# Variants of a minibinder against a Thermoprotei methyltransferase small domain-containing protein

The target was a methyltransferase small domain-containing protein from Thermoprotei.

Target sequence: MNEIILSIDDLKIKFCKQVYQPSDDSYLLYDTVKQLKLKGKIAEVGSGTGLITLMLAHNNLVIASDLNIMAAKCTLENLKNNNLDDNVDVLCCDNLTPIRDGEIFDYIVFNPPYIPTKTINEEDISWSGGKEGIEVTINFLKESIKRLKQSGRIVCVLSSIMNLKALTKYIEELGYKTKILTKKNFFFETLYVVIIEKPSI

Starting binder sequence: DVVAIDLRDPERERLLREFARELGSDSDEPPDSGPPPVEIVVPKELSLRDTLRRIGRAFARFDLRSMADAYKGV

All structures and outcomes here came from structure prediction rather than measurement, so real binding may differ.

1. The first variant carried Asp32Tyr, at a binder loop position that had no steady contact with the target. The modelled interface deteriorated, and the starting design remained the parent sequence. The variant could not be placed on the target with confidence, and because the aspartate had no contact to lose, the contacts did not explain the result.

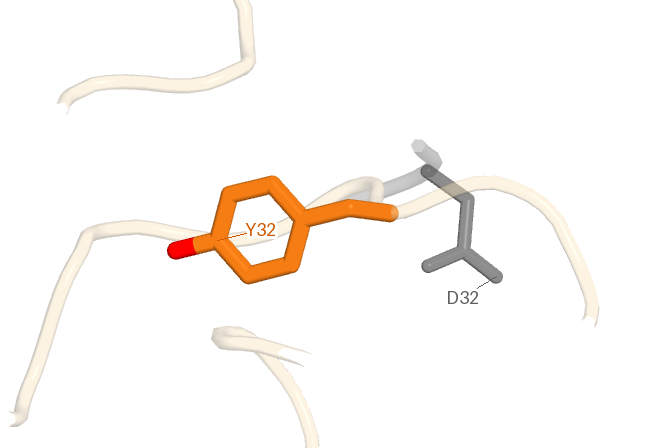
Asp32Tyr is shown on the parent's pose, with the old side chain gray and the new one orange; target residues, blue in the close-ups, are too distant to appear here. Throughout, dashed lines are the polar contacts of just the one model drawn; some don't hold up in repeat predictions, and the text doesn't count them.

2. Asp63Glu was paired with Gly73Ala. The binder's loop residue Asp63 had made a backbone hydrogen bond and a salt bridge with target Arg100 and rested against target Ile104, while Gly73, in the binder's third helix, had no lasting contact. The pair made the modelled interface deteriorate and was dropped. No reliable pose emerged, so the effects of these two modest enlargements could not be told apart.

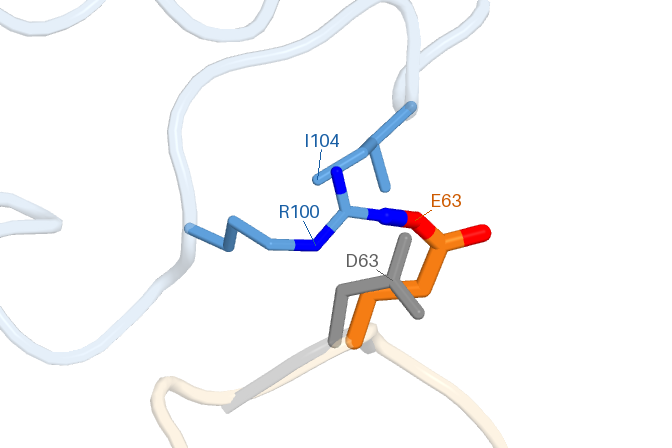
Asp63Glu is shown with target Arg100 and Ile104.

3. Asp32Tyr returned, this time with Asp1Gly. The binder's Asp1 had formed a backbone hydrogen bond to target Lys80 while lying near the like charge of target Glu77. The modelled interface improved greatly, and this variant became the parent sequence. Gly1 kept the hydrogen bond, and Tyr32 lay against target Pro98. Only the glycine distinguished this variant from the first, so it mattered in this setting, perhaps by easing repulsion from Glu77 in this particular pose.

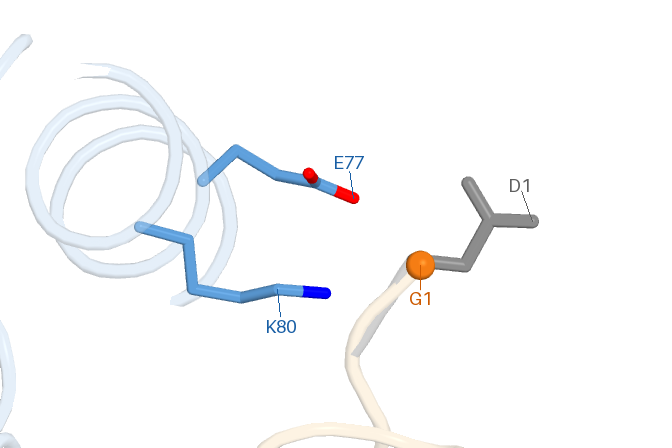
Asp1Gly is shown with target Glu77 and Lys80.

4. Val2Asp and Ile40Val altered the binder's first and second strands. Val2 had nestled against Lys73, Leu76 and Glu77 on a target helix, with a backbone hydrogen bond to Glu77, and Ile40 had touched target Leu91. A sharp deterioration of the modelled interface followed, and neither replacement was kept. The binder's position became uncertain. An aspartate beside a leucine and a glutamate would probably be both poorly solvated and repelled, while valine offered Leu91 one carbon fewer than isoleucine. Either could have been responsible.

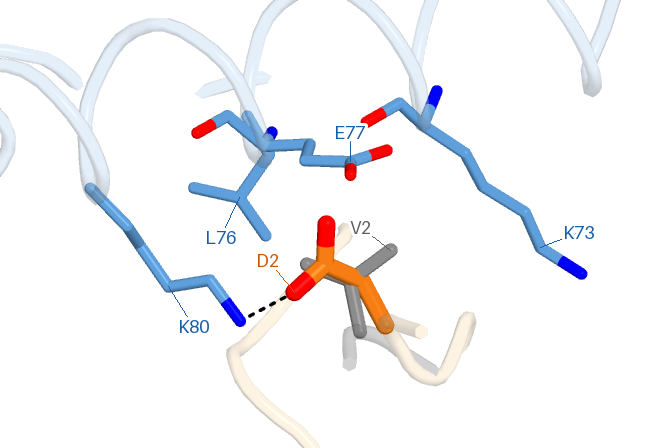
Val2Asp is shown with target Lys73, Leu76, Glu77 and Lys80.

5. Ile40Val was next combined with Asp69Asn. Alongside the contact between binder Ile40 and target Leu91, the parent sequence had a salt bridge and packing between Asp69, in its third helix, and target Arg100. The modelled interface deteriorated severely, leaving the parent sequence in place. There was no dependable pose to inspect. Two large setbacks sharing Ile40Val cast suspicion on the shorter side chain, but the loss of charge at position 69 could also have contributed.

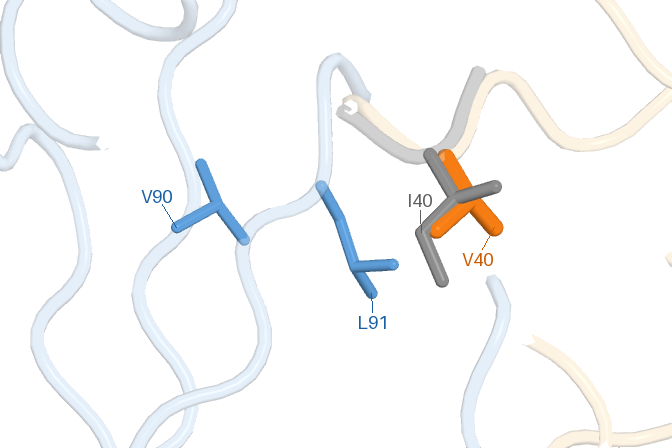
Ile40Val is shown with target Val90 and Leu91.

6. This variant joined Val2Asp, at the contact with the target helix, to Phe62His. From the binder's second helix, Phe62 had reached a broad target patch formed by Lys41, Leu61, Val62, Ile63, Asp89 and Phe105. The modelled interface deteriorated greatly, and the variant was discarded. The prediction settled on no convincing arrangement. Both replacements put polar groups where hydrophobic side chains had packed, a plausible cost that could not be assigned to one alone.

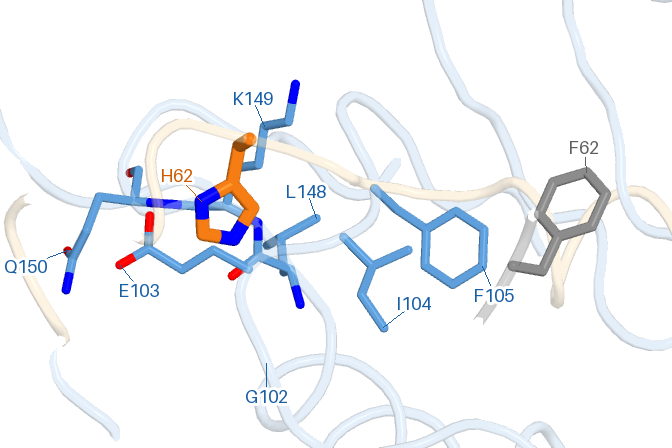
Phe62His is shown on the parent's pose, with target residues including Glu103, Ile104, Phe105 and Leu148.

7. Gly1Asp, Arg53Ala, Phe62Leu and Asp63Glu were made together. In the binder, Gly1 had hydrogen-bonded to target Lys80, Arg53 in the second helix had no steady partner, Phe62 had covered its broad patch, and Asp63 had touched target Arg100 and Ile104, with a backbone bond to Arg100 but by now no salt bridge. The modelled interface improved, and all four replacements entered the parent sequence. Asp1 added a salt bridge to target Lys80, suggesting that an acid here could be accommodated when it faced the lysine. Glu63 kept the old contacts and formed a salt bridge with target Arg100, Leu62 covered a smaller area on target Ile63, Asp89 and Leu91, and Ala53 made no steady contact. Elsewhere, binder Arg61 gained a hydrogen bond to the backbone of target Asn87, while binder Arg57 lost some of its backbone bonds and binder Asp69 its salt bridge. The new charge pairs may have outweighed the losses, but no single replacement could be credited.

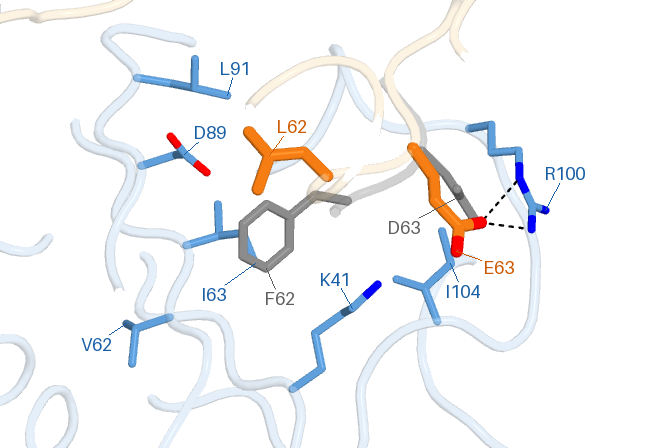
Phe62Leu and Asp63Glu are shown with target residues including Ile63, Asp89, Leu91, Arg100 and Ile104.

8. Asp1Tyr came with Arg65Lys. Binder Asp1 had paired with target Lys80. Binder Arg65 had lain along a target loop, hydrogen-bonding to the backbone of Thr97 and Pro98, packing against Pro98 and Arg100, and forming a salt bridge with Asp101, although close to the positive charge of target Arg147. The modelled interface deteriorated steeply, so the parent sequence stood. With no trustworthy pose, it was unclear whether the bulky, uncharged tyrosine, the lysine or their combination was at fault.

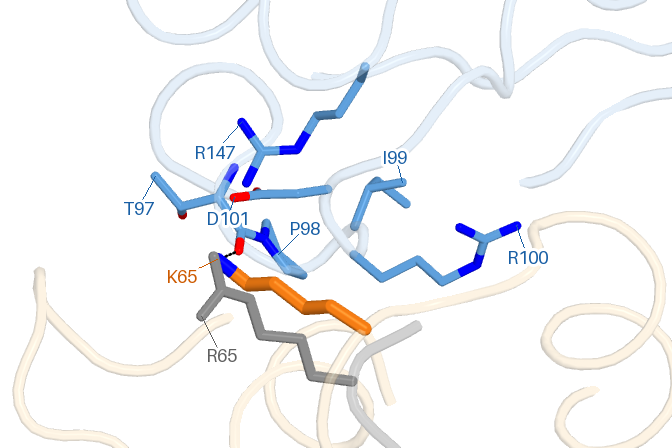
Arg65Lys is shown with target Thr97 through Asp101 and Arg147.

9. Ser66Gly changed a single binder loop residue that had no consistent target contact. It improved the modelled interface and was carried forward. Gly66 only grazed target Arg100, while binder Arg57 regained a hydrogen bond to the backbone of target Val88 and binder Leu64 lost contact with target Ile99. Glycine can adopt backbone angles that other residues find costly, so the loop may have settled more easily; its direct contact explained little.

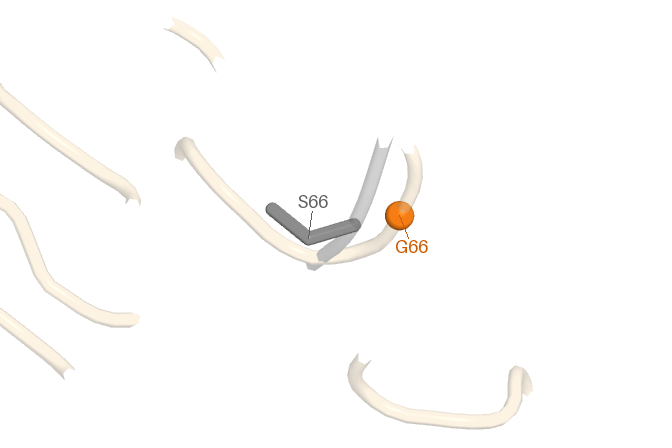
Ser66Gly is shown with no target residue near enough to be drawn.

10. Val2Leu and Arg65Gln changed the binder's contacts with the target helix around Leu76 and the target loop around Pro98, respectively. Here the modelled interface deteriorated, and the parent sequence was retained. Leu2 touched the same residues as valine had. Gln65 kept the backbone hydrogen bonds but lost the packing against target Pro98 and the salt bridge with target Asp101. Also gone were binder Asp1's hydrogen bond to target Lys80, binder Arg54's salt bridge with target Asp85 and binder Leu62's contact with target Ile99. The missing positive charge may have mattered, or the larger leucine may have nudged the binder aside.

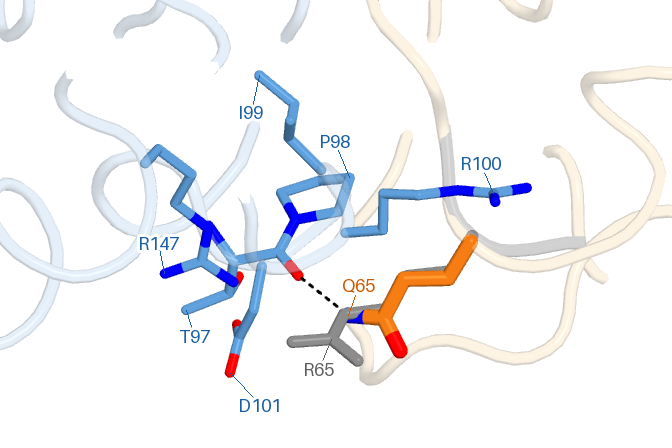
Arg65Gln is shown with target Thr97 through Asp101 and Arg147.

11. Arg65Lys was tried again at the target loop, now with Glu39Asp. Glu39, in the binder's second strand, had met target Cys92 through a backbone hydrogen bond alone. The modelled interface was essentially unchanged, and the parent sequence stayed as it was. Asp39 preserved that bond. Lys65 kept the backbone bonds and packed against target Pro98, Ile99 and Arg100, without the salt bridge to target Asp101. That bridge therefore seemed dispensable, and Asp1Tyr became the likelier cause of the result in variant 8, although the parent sequences differed.

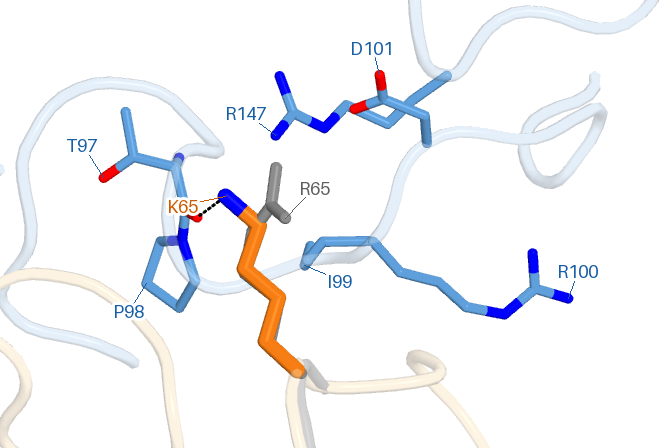
Arg65Lys is shown beside target Arg147 and the loop from Thr97 to Asp101.

12. Pro37Trp accompanied Arg65Glu. The binder's loop residue Pro37 had rested on target Cys93, and Arg65 had held its place along the target loop that includes Asp101. The modelled interface deteriorated markedly, and both replacements were set aside. The binder could not be positioned reliably. Glutamate may have been repelled by target Asp101, despite the arginines nearby, and exchanging a rigid proline for a large tryptophan may have disturbed the approach to the second strand.

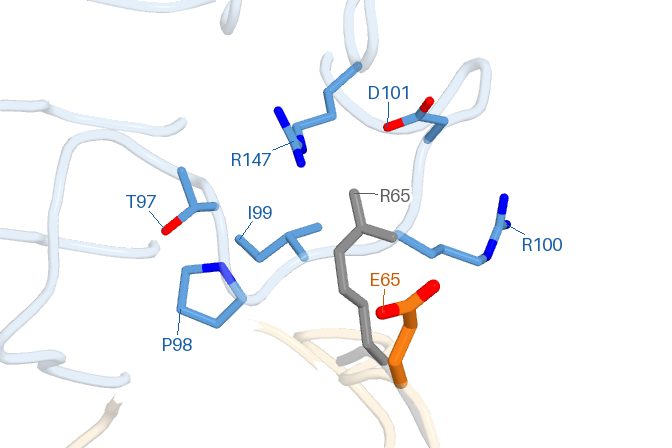
Arg65Glu is shown with target Thr97 through Asp101 and Arg147.

13. Arg54Asn was the sole replacement, at a position in the binder's second helix that had formed a salt bridge with target Asp85. The result was a large deterioration of the modelled interface, so the arginine stayed. Asn54 found no steady partner, the binder shifted, and binder Arg57 lost its hydrogen bonds to the backbone of target Asp86 and Val88, although binder Leu64 regained contact with target Ile99. The long, positive side chain had probably tethered the helix to this acidic stretch in a way that a short, neutral one could not.

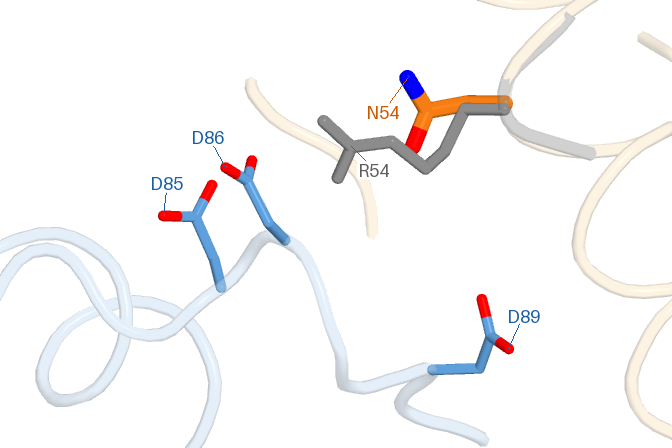
Arg54Asn is shown with target Asp85, Asp86 and Asp89.

14. Glu39Tyr and Glu45Ser replaced two binder glutamates. Glu39 had made only its backbone bond with target Cys92, and Glu45, in a loop, had formed a salt bridge with target Lys80. With these the modelled interface improved, giving a new parent sequence. Tyr39 kept the backbone bond and added packing against target Ile69 and Cys92, whereas Ser45 had no lasting contact. Binder Pro37 lost contact with target Cys93, and binder Arg57 its bond to target Val88. The ring likely covered nonpolar surface that glutamate had left unused, though its effect was not separated from that of Glu45Ser.

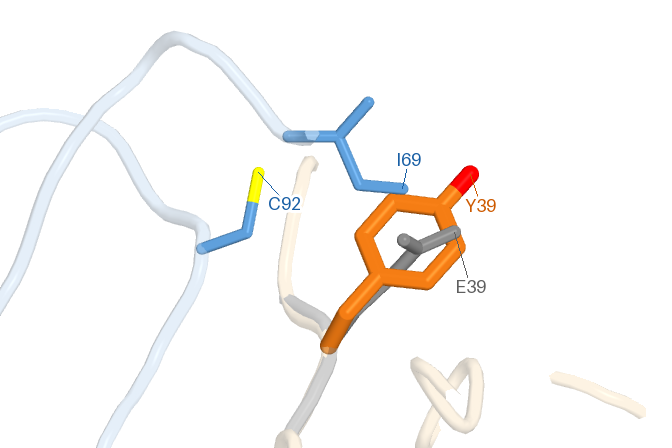
Glu39Tyr is shown with target Ile69 and Cys92.

15. Leu62Phe returned the original residue to the binder's second helix, where leucine had been touching target Ile63, Asp89 and Ile99. The modelled interface improved, and the replacement was kept. Phe62 again spanned target Lys41, Leu61, Val62, Ile63, Asp89 and Phe105. Binder Glu29 gained a salt bridge with target Arg100 and binder Pro37 met target Leu67 and Cys92, while binder Pro35 and Leu64 lost contacts with target Thr97 and Pro98, respectively. The aromatic ring probably filled the patch more completely, which suggested that variant 7 had improved in spite of its leucine.

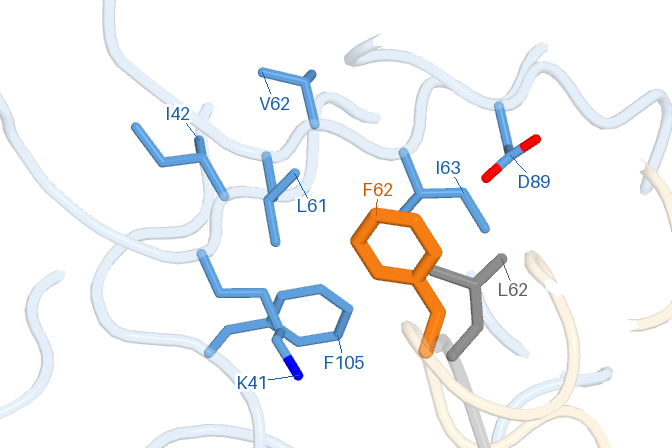
Leu62Phe is shown with target residues including Lys41, Leu61, Val62, Ile63, Asp89 and Phe105.

Variant 15 was the best design overall, with a confidently predicted interface that was greatly improved over the start. It carried Asp32Tyr, Glu39Tyr, Glu45Ser, Arg53Ala, Asp63Glu and Ser66Gly.

Final binder sequence: DVVAIDLRDPERERLLREFARELGSDSDEPPYSGPPPVYIVVPKSLSLRDTLARIGRAFARFELRGMADAYKGV

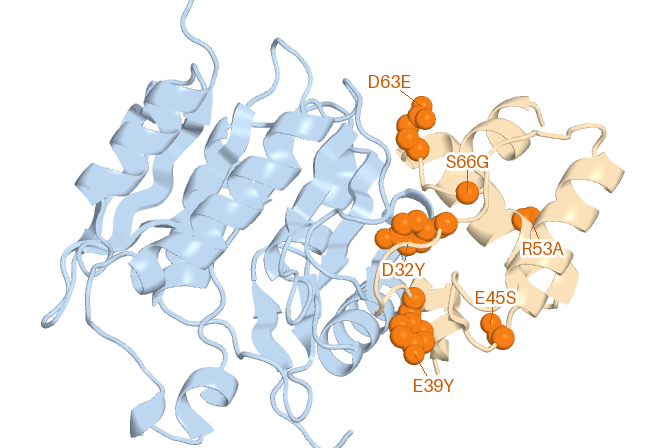
The final complex is shown with the target pale blue, the binder pale orange and the side chains that differ from the start as orange spheres.

The predictions favored a binder strand whose backbone, at positions 39 and 41, paired with target Cys92 and Val90, surrounded by nonpolar packing from binder Val2, Tyr39, Ile40 and Val41. Single replacements gave the clearest preferences: arginine over asparagine at position 54, facing target Asp85; phenylalanine over leucine at 62, on the patch around target Ile63 and Phe105; and glycine over serine at 66. Binder Arg57 and Arg61 supplied hydrogen bonds to the target backbone. Along the target loop from Thr97 to Asp101, the favored designs had an acid at position 63 facing target Arg100 and a long positive side chain at 65.

The predictions argued most directly against losing the binder's Arg54. They also disfavored variants with tyrosine at position 1, aspartate or leucine at 2, tryptophan at 37, valine at 40, histidine at 62, glutamine or glutamate at 65, or asparagine at 69, although each of these was seen only alongside another replacement.